Designing a minibinder against an HxlR family regulator

The target was an HxlR family transcriptional regulator from Bacillales.

Target sequence: MKKAEKTYNIPVEATLEVIGGKWKTVILCHLTHGPMRTSELKKAMPAITQKMLTQQLRELEEDGVINRIVYNQVPPKVVYELNEFGWTLKPVLDQLCTWGEEYIKKGQAIKK

Starting minibinder sequence: SRELAERLRERLANRIIEHFQRLVERLEREGNEDADAILDRYSDDSAALMRKYDAAIRNGESPEAAYERIKALLDALNARYQ

Folding the sequences together gives this model.
Amino acid sequence: MKKAEKTYNIPVEATLEVIGGKWKTVILCHLTHGPMRTSELKKAMPAITQKMLTQQLRELEEDGVINRIVYNQVPPKVVYELNEFGWTLKPVLDQLCTWGEEYIKKGQAIKK
Amino acid sequence: SRELAERLRERLANRIIEHFQRLVERLEREGNEDADAILDRYSDDSAALMRKYDAAIRNGESPEAAYERIKALLDALNARYQ
Repeated sequence: MKKAEKTYNIPVEATLEVIGGKWKTVILCHLTHGPMRTSELKKAMPAITQKMLTQQLRELEEDGVINRIVYNQVPPKVVYELNEFGWTLKPVLDQLCTWGEEYIKKGQAIKK
Repeated sequence: SRELAERLRERLANRIIEHFQRLVERLEREGNEDADAILDRYSDDSAALMRKYDAAIRNGESPEAAYERIKALLDALNARYQ
């Protein structure tokens, strides 16, 4: 977690420091479906570059919402997953998805 | 025999695990930006070799012959992922 004295005008500002931006919320939504390797995330998000994906994952790890797990097994693998604190975001992410679904439906209806 | 096939499979598996651990340690020490992509590729390639071993045993190849063939492929793989 970050070690800074910060003041916020409203609490959502703190939320956006963690999940804001183009990619972080999308990454977190994918991880609510289980642990993923970076290649699987890249495939699910083909527009992101590998460099950007790596940076986003490191920032989410630094913010304490995901873990990078190395499995020395057969087959060996490295995965990212929501940690216990990161799972507390799931209800928030679900509501964002619900709102997005309704927004898409309204956009399609208006455009007709 | 089934016991021999399992022992030789474990030797292949240990070879993969040991190399993977060295690869992880080196890539992390280097700060390699491509580390996760390299590790994913090694994971996929080593898994494919184990599937080939398992298929050879299922198809009746002797455990010694299957081991020697797959070990040669694994050693070549590991050389590419030094």

All structures and binding outcomes here were predicted by computation, and none was measured.

The first candidate carried L39R, in the binder's second helix. Binding-wise, it was predicted to be severely impaired. Leucine had rested against V78 on a target strand, whereas the arginine variant could not be placed reliably on the target. A long, charged side chain probably suited this greasy contact poorly, and the starting design remained the parent sequence.

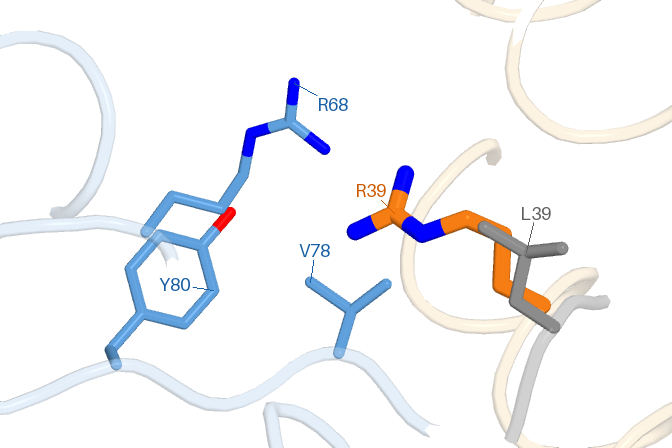
Close-up of L39R, with the old side chain in gray, the new one in orange, and target residues R68, V78 and Y80 in blue. Only one of the repeated predictions is pictured each time, with dashes for its possible hydrogen bonds; the text goes by what most predictions agree on, which may be fewer bonds.

Introduced further along the same helix, D44K gave a computed affinity far below that of the parent sequence. Aspartate had formed a salt bridge with R37 in a target loop, and with lysine no convincing complex emerged. Reversing the charge likely turned an attraction into a repulsion.

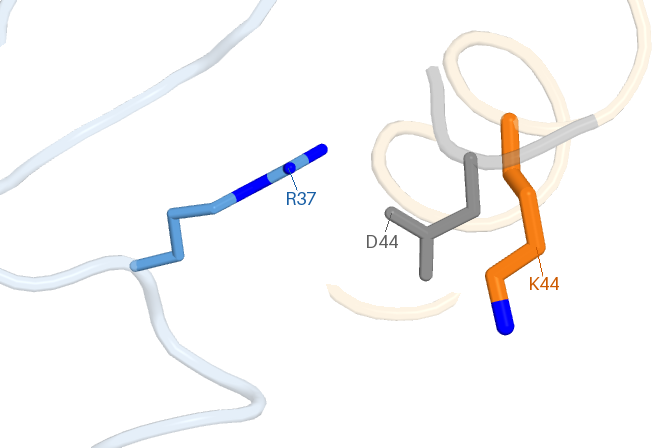
Close-up of D44K with target residue R37.

Candidate D40I, modelled against the target, showed a large loss in affinity. From the second helix, D40 had lain against target R37 and S39, hydrogen bonding to the backbone of T38 and S39 and to the S39 side chain. Isoleucine's side chain cannot accept hydrogen bonds, which may explain why the variant had no dependable binding position.

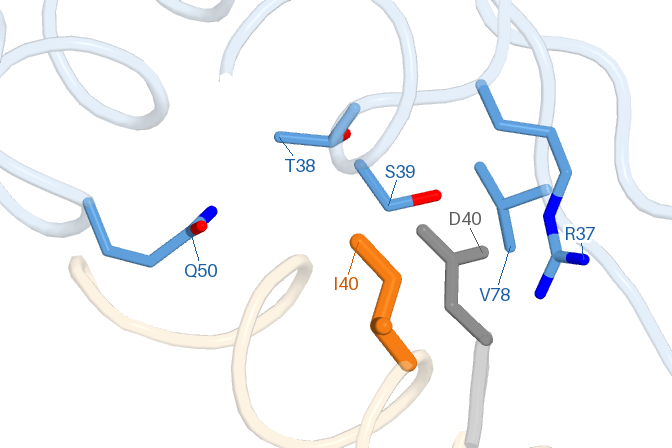
Close-up of D40I with target residues R37, T38, S39, Q50 and V78.

With F20A engineered into its first helix, the binder was predicted to be a much looser partner. The phenylalanine ring had covered target P76 and K77, where a loop runs into a strand. Alanine presumably was too small to fill that space, and the arrangement of the complex became uncertain.

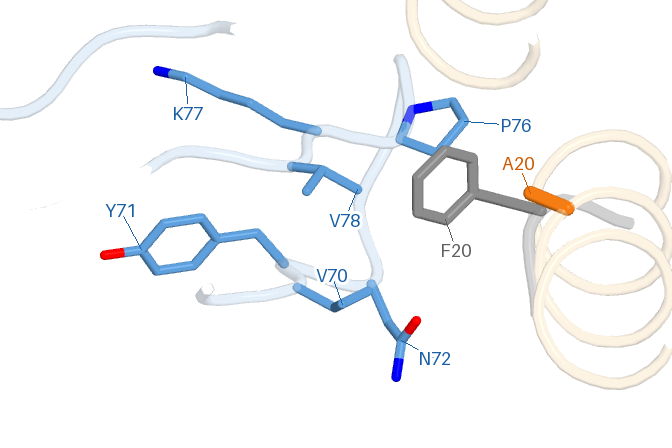
Close-up of F20A with target residues including V70, P76, K77 and V78.

Swapping in D40L was expected to leave a far weaker binder. Leucine is branched much like aspartate, but lacks the oxygens that had hydrogen bonded to target T38 and S39. No trustworthy bound structure was found, suggesting that shape alone was not enough here.

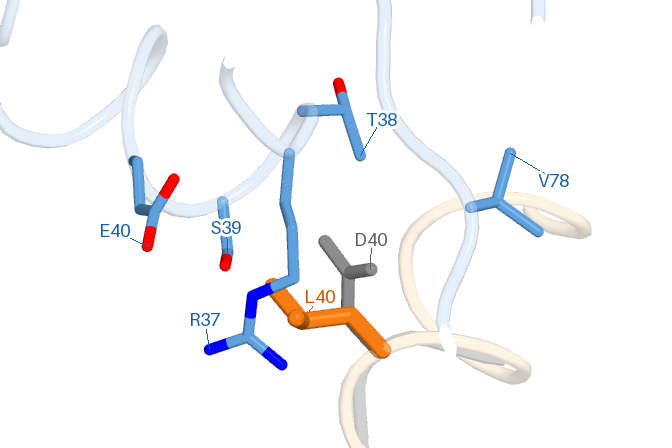
Close-up of D40L, laid onto the parent sequence's pose, with target residues including R37, T38 and S39.

In terms of predicted binding, the S46T candidate was essentially unchanged. This second-helix serine had only grazed target P76, and threonine grazed P75 and P76. Elsewhere, binder F20 traded target K77 for V70, while binder V24 lost its contact with V70. Position 46 seemed peripheral enough to tolerate an extra methyl group, but the replacement was not kept.

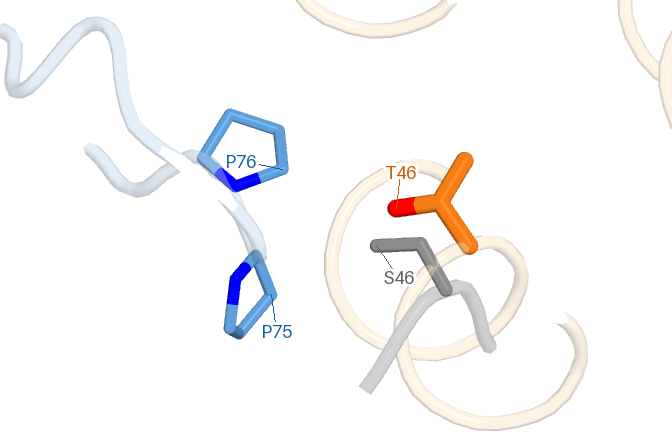
Close-up of S46T with target residues P75 and P76.

Placed near the start of the second helix, D36Y gave a badly compromised affinity in the prediction. Aspartate had nestled against target T38 and Y80, with a hydrogen bond to Y80 and a salt bridge to R68. The tyrosine variant had no well-defined position on the target, plausibly because the ring both removed the charge and crowded a polar site.

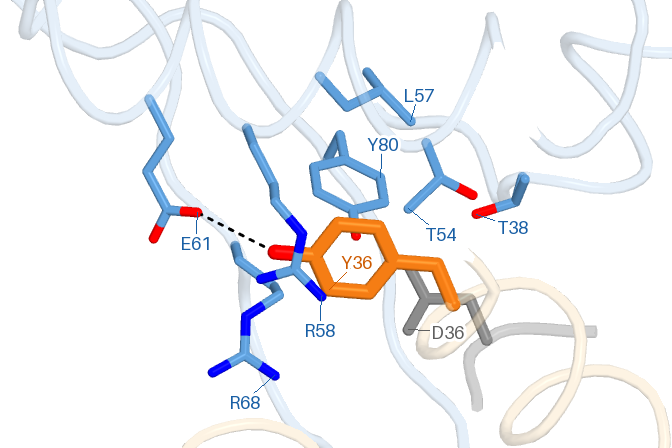
Close-up of D36Y with target residues including T38, R58, R68 and Y80.

Candidate A13L, assessed against the target, showed a loss in predicted affinity. Both side chains reached from the first helix to target V74, but with leucine, binder I16 and I17 lost their hold on V74 and binder Y42 came away from target P76. Binder F20 did gain a contact with target V78. The larger residue may have kept its neighbours from settling around the target loop, and alanine stayed.

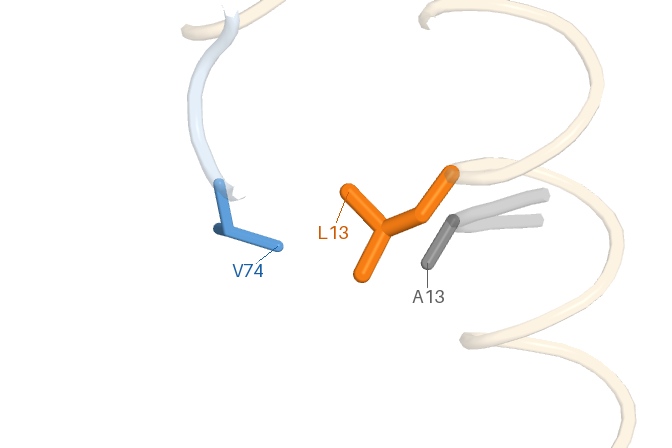
Close-up of A13L with target residue V74.

When D44W was built in, the modelled binder became a far looser partner for the target. Tryptophan could not reproduce aspartate's salt bridge to target R37, and no reliable complex was obtained. Aromatic rings can stack against arginine, but that was apparently no substitute here.

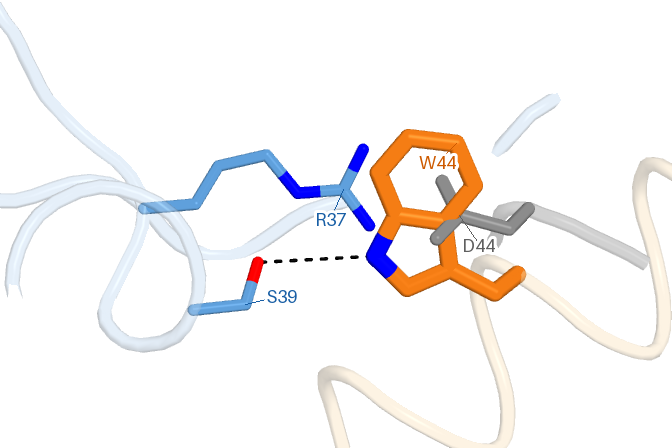
Close-up of D44W with target residues R37 and S39.

Substituting D40R left the binder much weaker by prediction. Where aspartate had accepted hydrogen bonds from target T38 and S39, arginine offered donors, bulk and a positive charge near target R37. Any of these could have contributed, and the bound structure was too uncertain to distinguish among them.

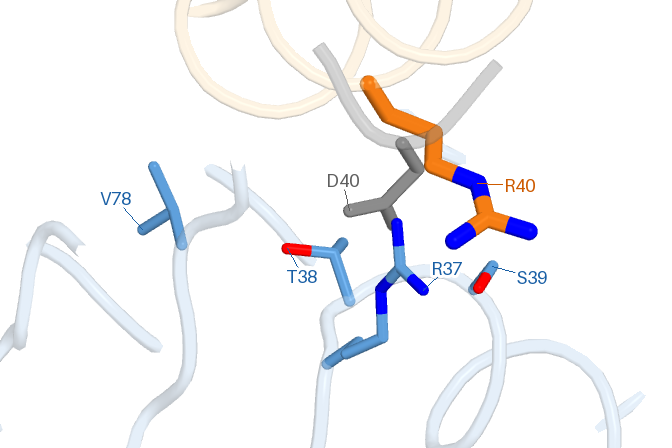
Close-up of D40R with target residues R37, T38, S39 and V78.

As for binding, the A47I candidate was computed to be about level with the parent sequence. Alanine in the second helix had leaned on target P75, and isoleucine did the same. The extra hydrophobic bulk found no new partner, and it was not carried forward.

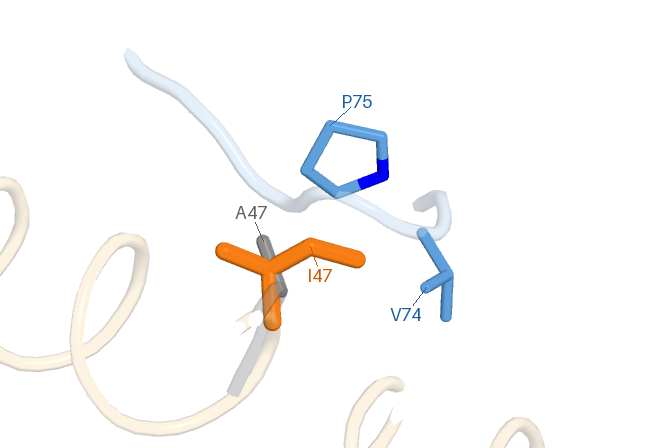
Close-up of A47I with target residues V74 and P75.

Introduced into the second helix, A37L gave an improved predicted affinity. Alanine had just brushed target T38, while leucine brushed Q50 as well, and binder D40 lost its hydrogen bond to the T38 backbone. Leucine may have covered a little more surface, though these contacts did not clearly explain the gain. This candidate became the parent sequence.

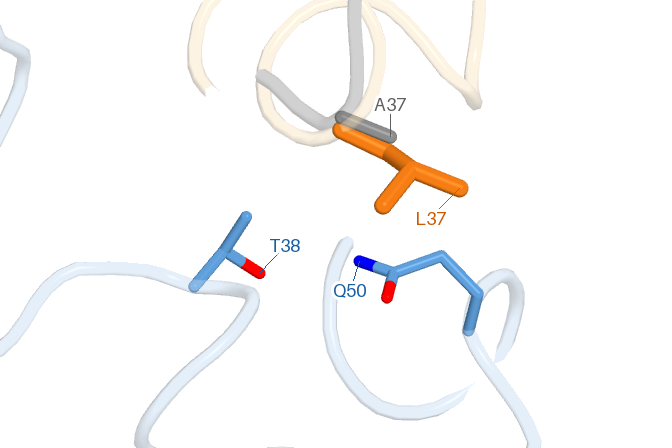
Close-up of A37L with target residues T38 and Q50.

Candidate F20D, built on that parent sequence, showed a steep drop in computed affinity. Phenylalanine had been pressed against target P76, K77 and V78, and the aspartate variant found no credible fit. Despite the nearby lysine, this result and F20A together suggested that the site needed a large nonpolar surface.

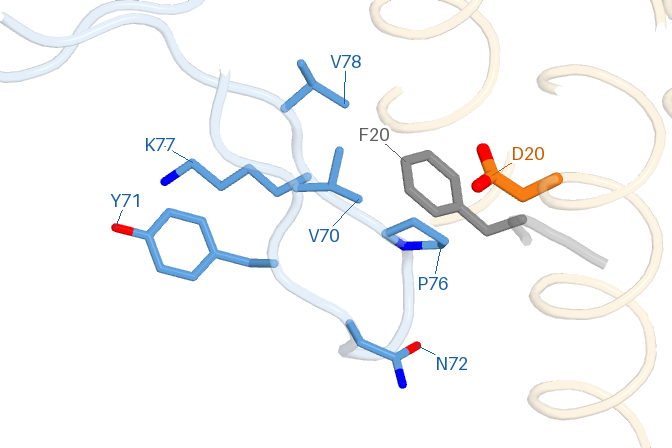
Close-up of F20D with target residues including N72, P76, K77 and V78.

With D44K engineered in again, now alongside L37, the target was predicted to find the binder a much looser partner. The salt bridge from position 44 to target R37 disappeared, and the new lysine sat close to the target's positively charged K43. Target R37 picked up a salt bridge from binder D40 and a hydrogen bond from binder S43, which apparently did not compensate. D44 was retained.

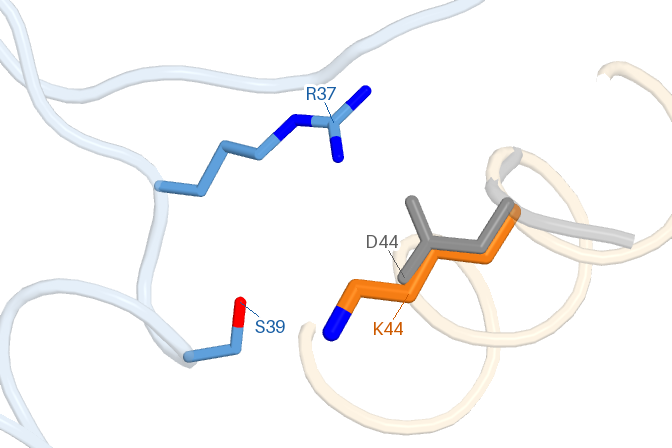
Close-up of D44K with target residues R37 and S39.

Swapping in E33D, in the loop between the first and second helices, was predicted to make a stronger binder. Glutamate had only skimmed target K51 and T54. Aspartate settled against K51, hydrogen bonded to T54 through its own backbone, and formed a salt bridge with target R58. Since the charge was the same, the shorter side chain probably fitted better against this target helix. The replacement joined A37L in the parent sequence.

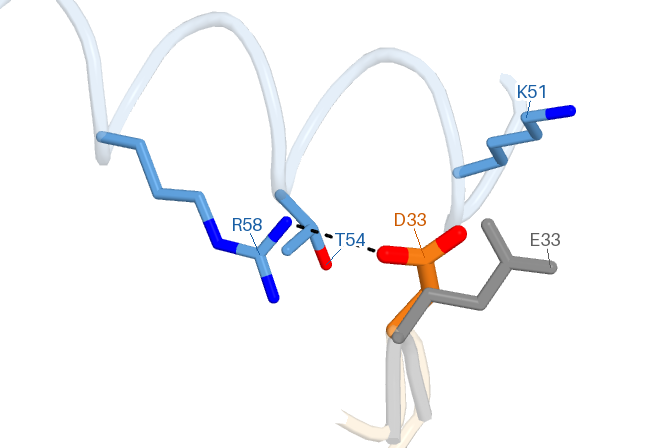
Close-up of E33D with target residues K51, T54 and R58.

Binding-wise, the N32D candidate was modelled as improved over that parent sequence. This loop position made only glancing contact with target R58 before and after, but the backbone of binder G31 gained a hydrogen bond to R58. The added negative charge may have drawn the loop and the arginine together, and the replacement was kept.

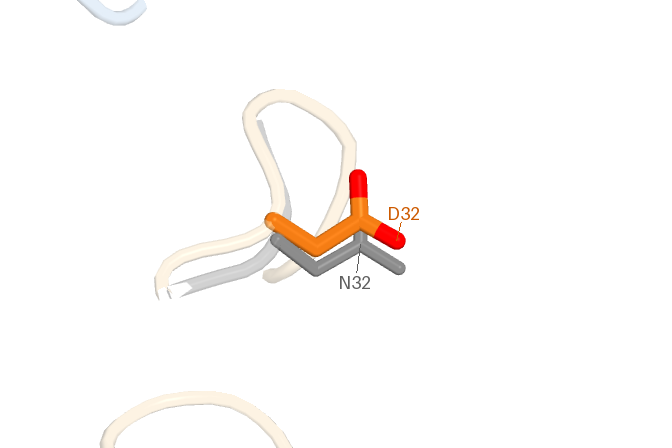
Close-up of N32D, with no target residue near enough to be drawn.

The best design thus combined A37L, E33D and N32D. It was predicted to bind far better than the starting design, with a confidently modelled interface in which binder L37 rested against target Q50 and binder D40 again hydrogen bonded to the backbone of target T38.

Final sequence: SRELAERLRERLANRIIEHFQRLVERLEREGDDDADLILDRYSDDSAALMRKYDAAIRNGESPEAAYERIKALLDALNARYQ

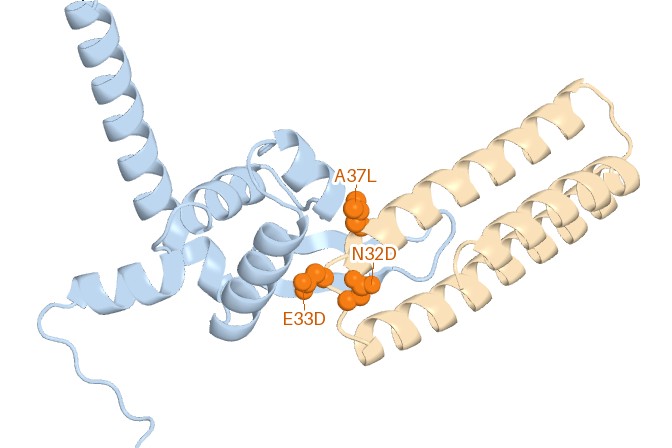
The whole final complex, with the target in pale blue, the binder in pale orange, and the side chains changed by N32D, E33D and A37L as orange spheres.

Against this target, the predictions favored well-placed acidic side chains on the binder: D36 facing target R68 and Y80, D40 at target T38 and S39, and D44 paired with target R37. Binder E28 also formed a salt bridge with R68, though it was never varied. In the binder's loop, aspartates at 32 and 33 were preferred near target R58.

The predictions also favored nonpolar contact along the target stretch from V74 to V78, with a large ring at binder position 20, leucine at 39 and a small residue at 13. At the edges, leucine was preferred to alanine at 37, while added bulk at 46 or 47 made little difference. The replacements to avoid were those that traded the second helix's interface aspartates for hydrophobic, aromatic or positive residues, put a charge at 20 or 39, shrank F20, or enlarged A13.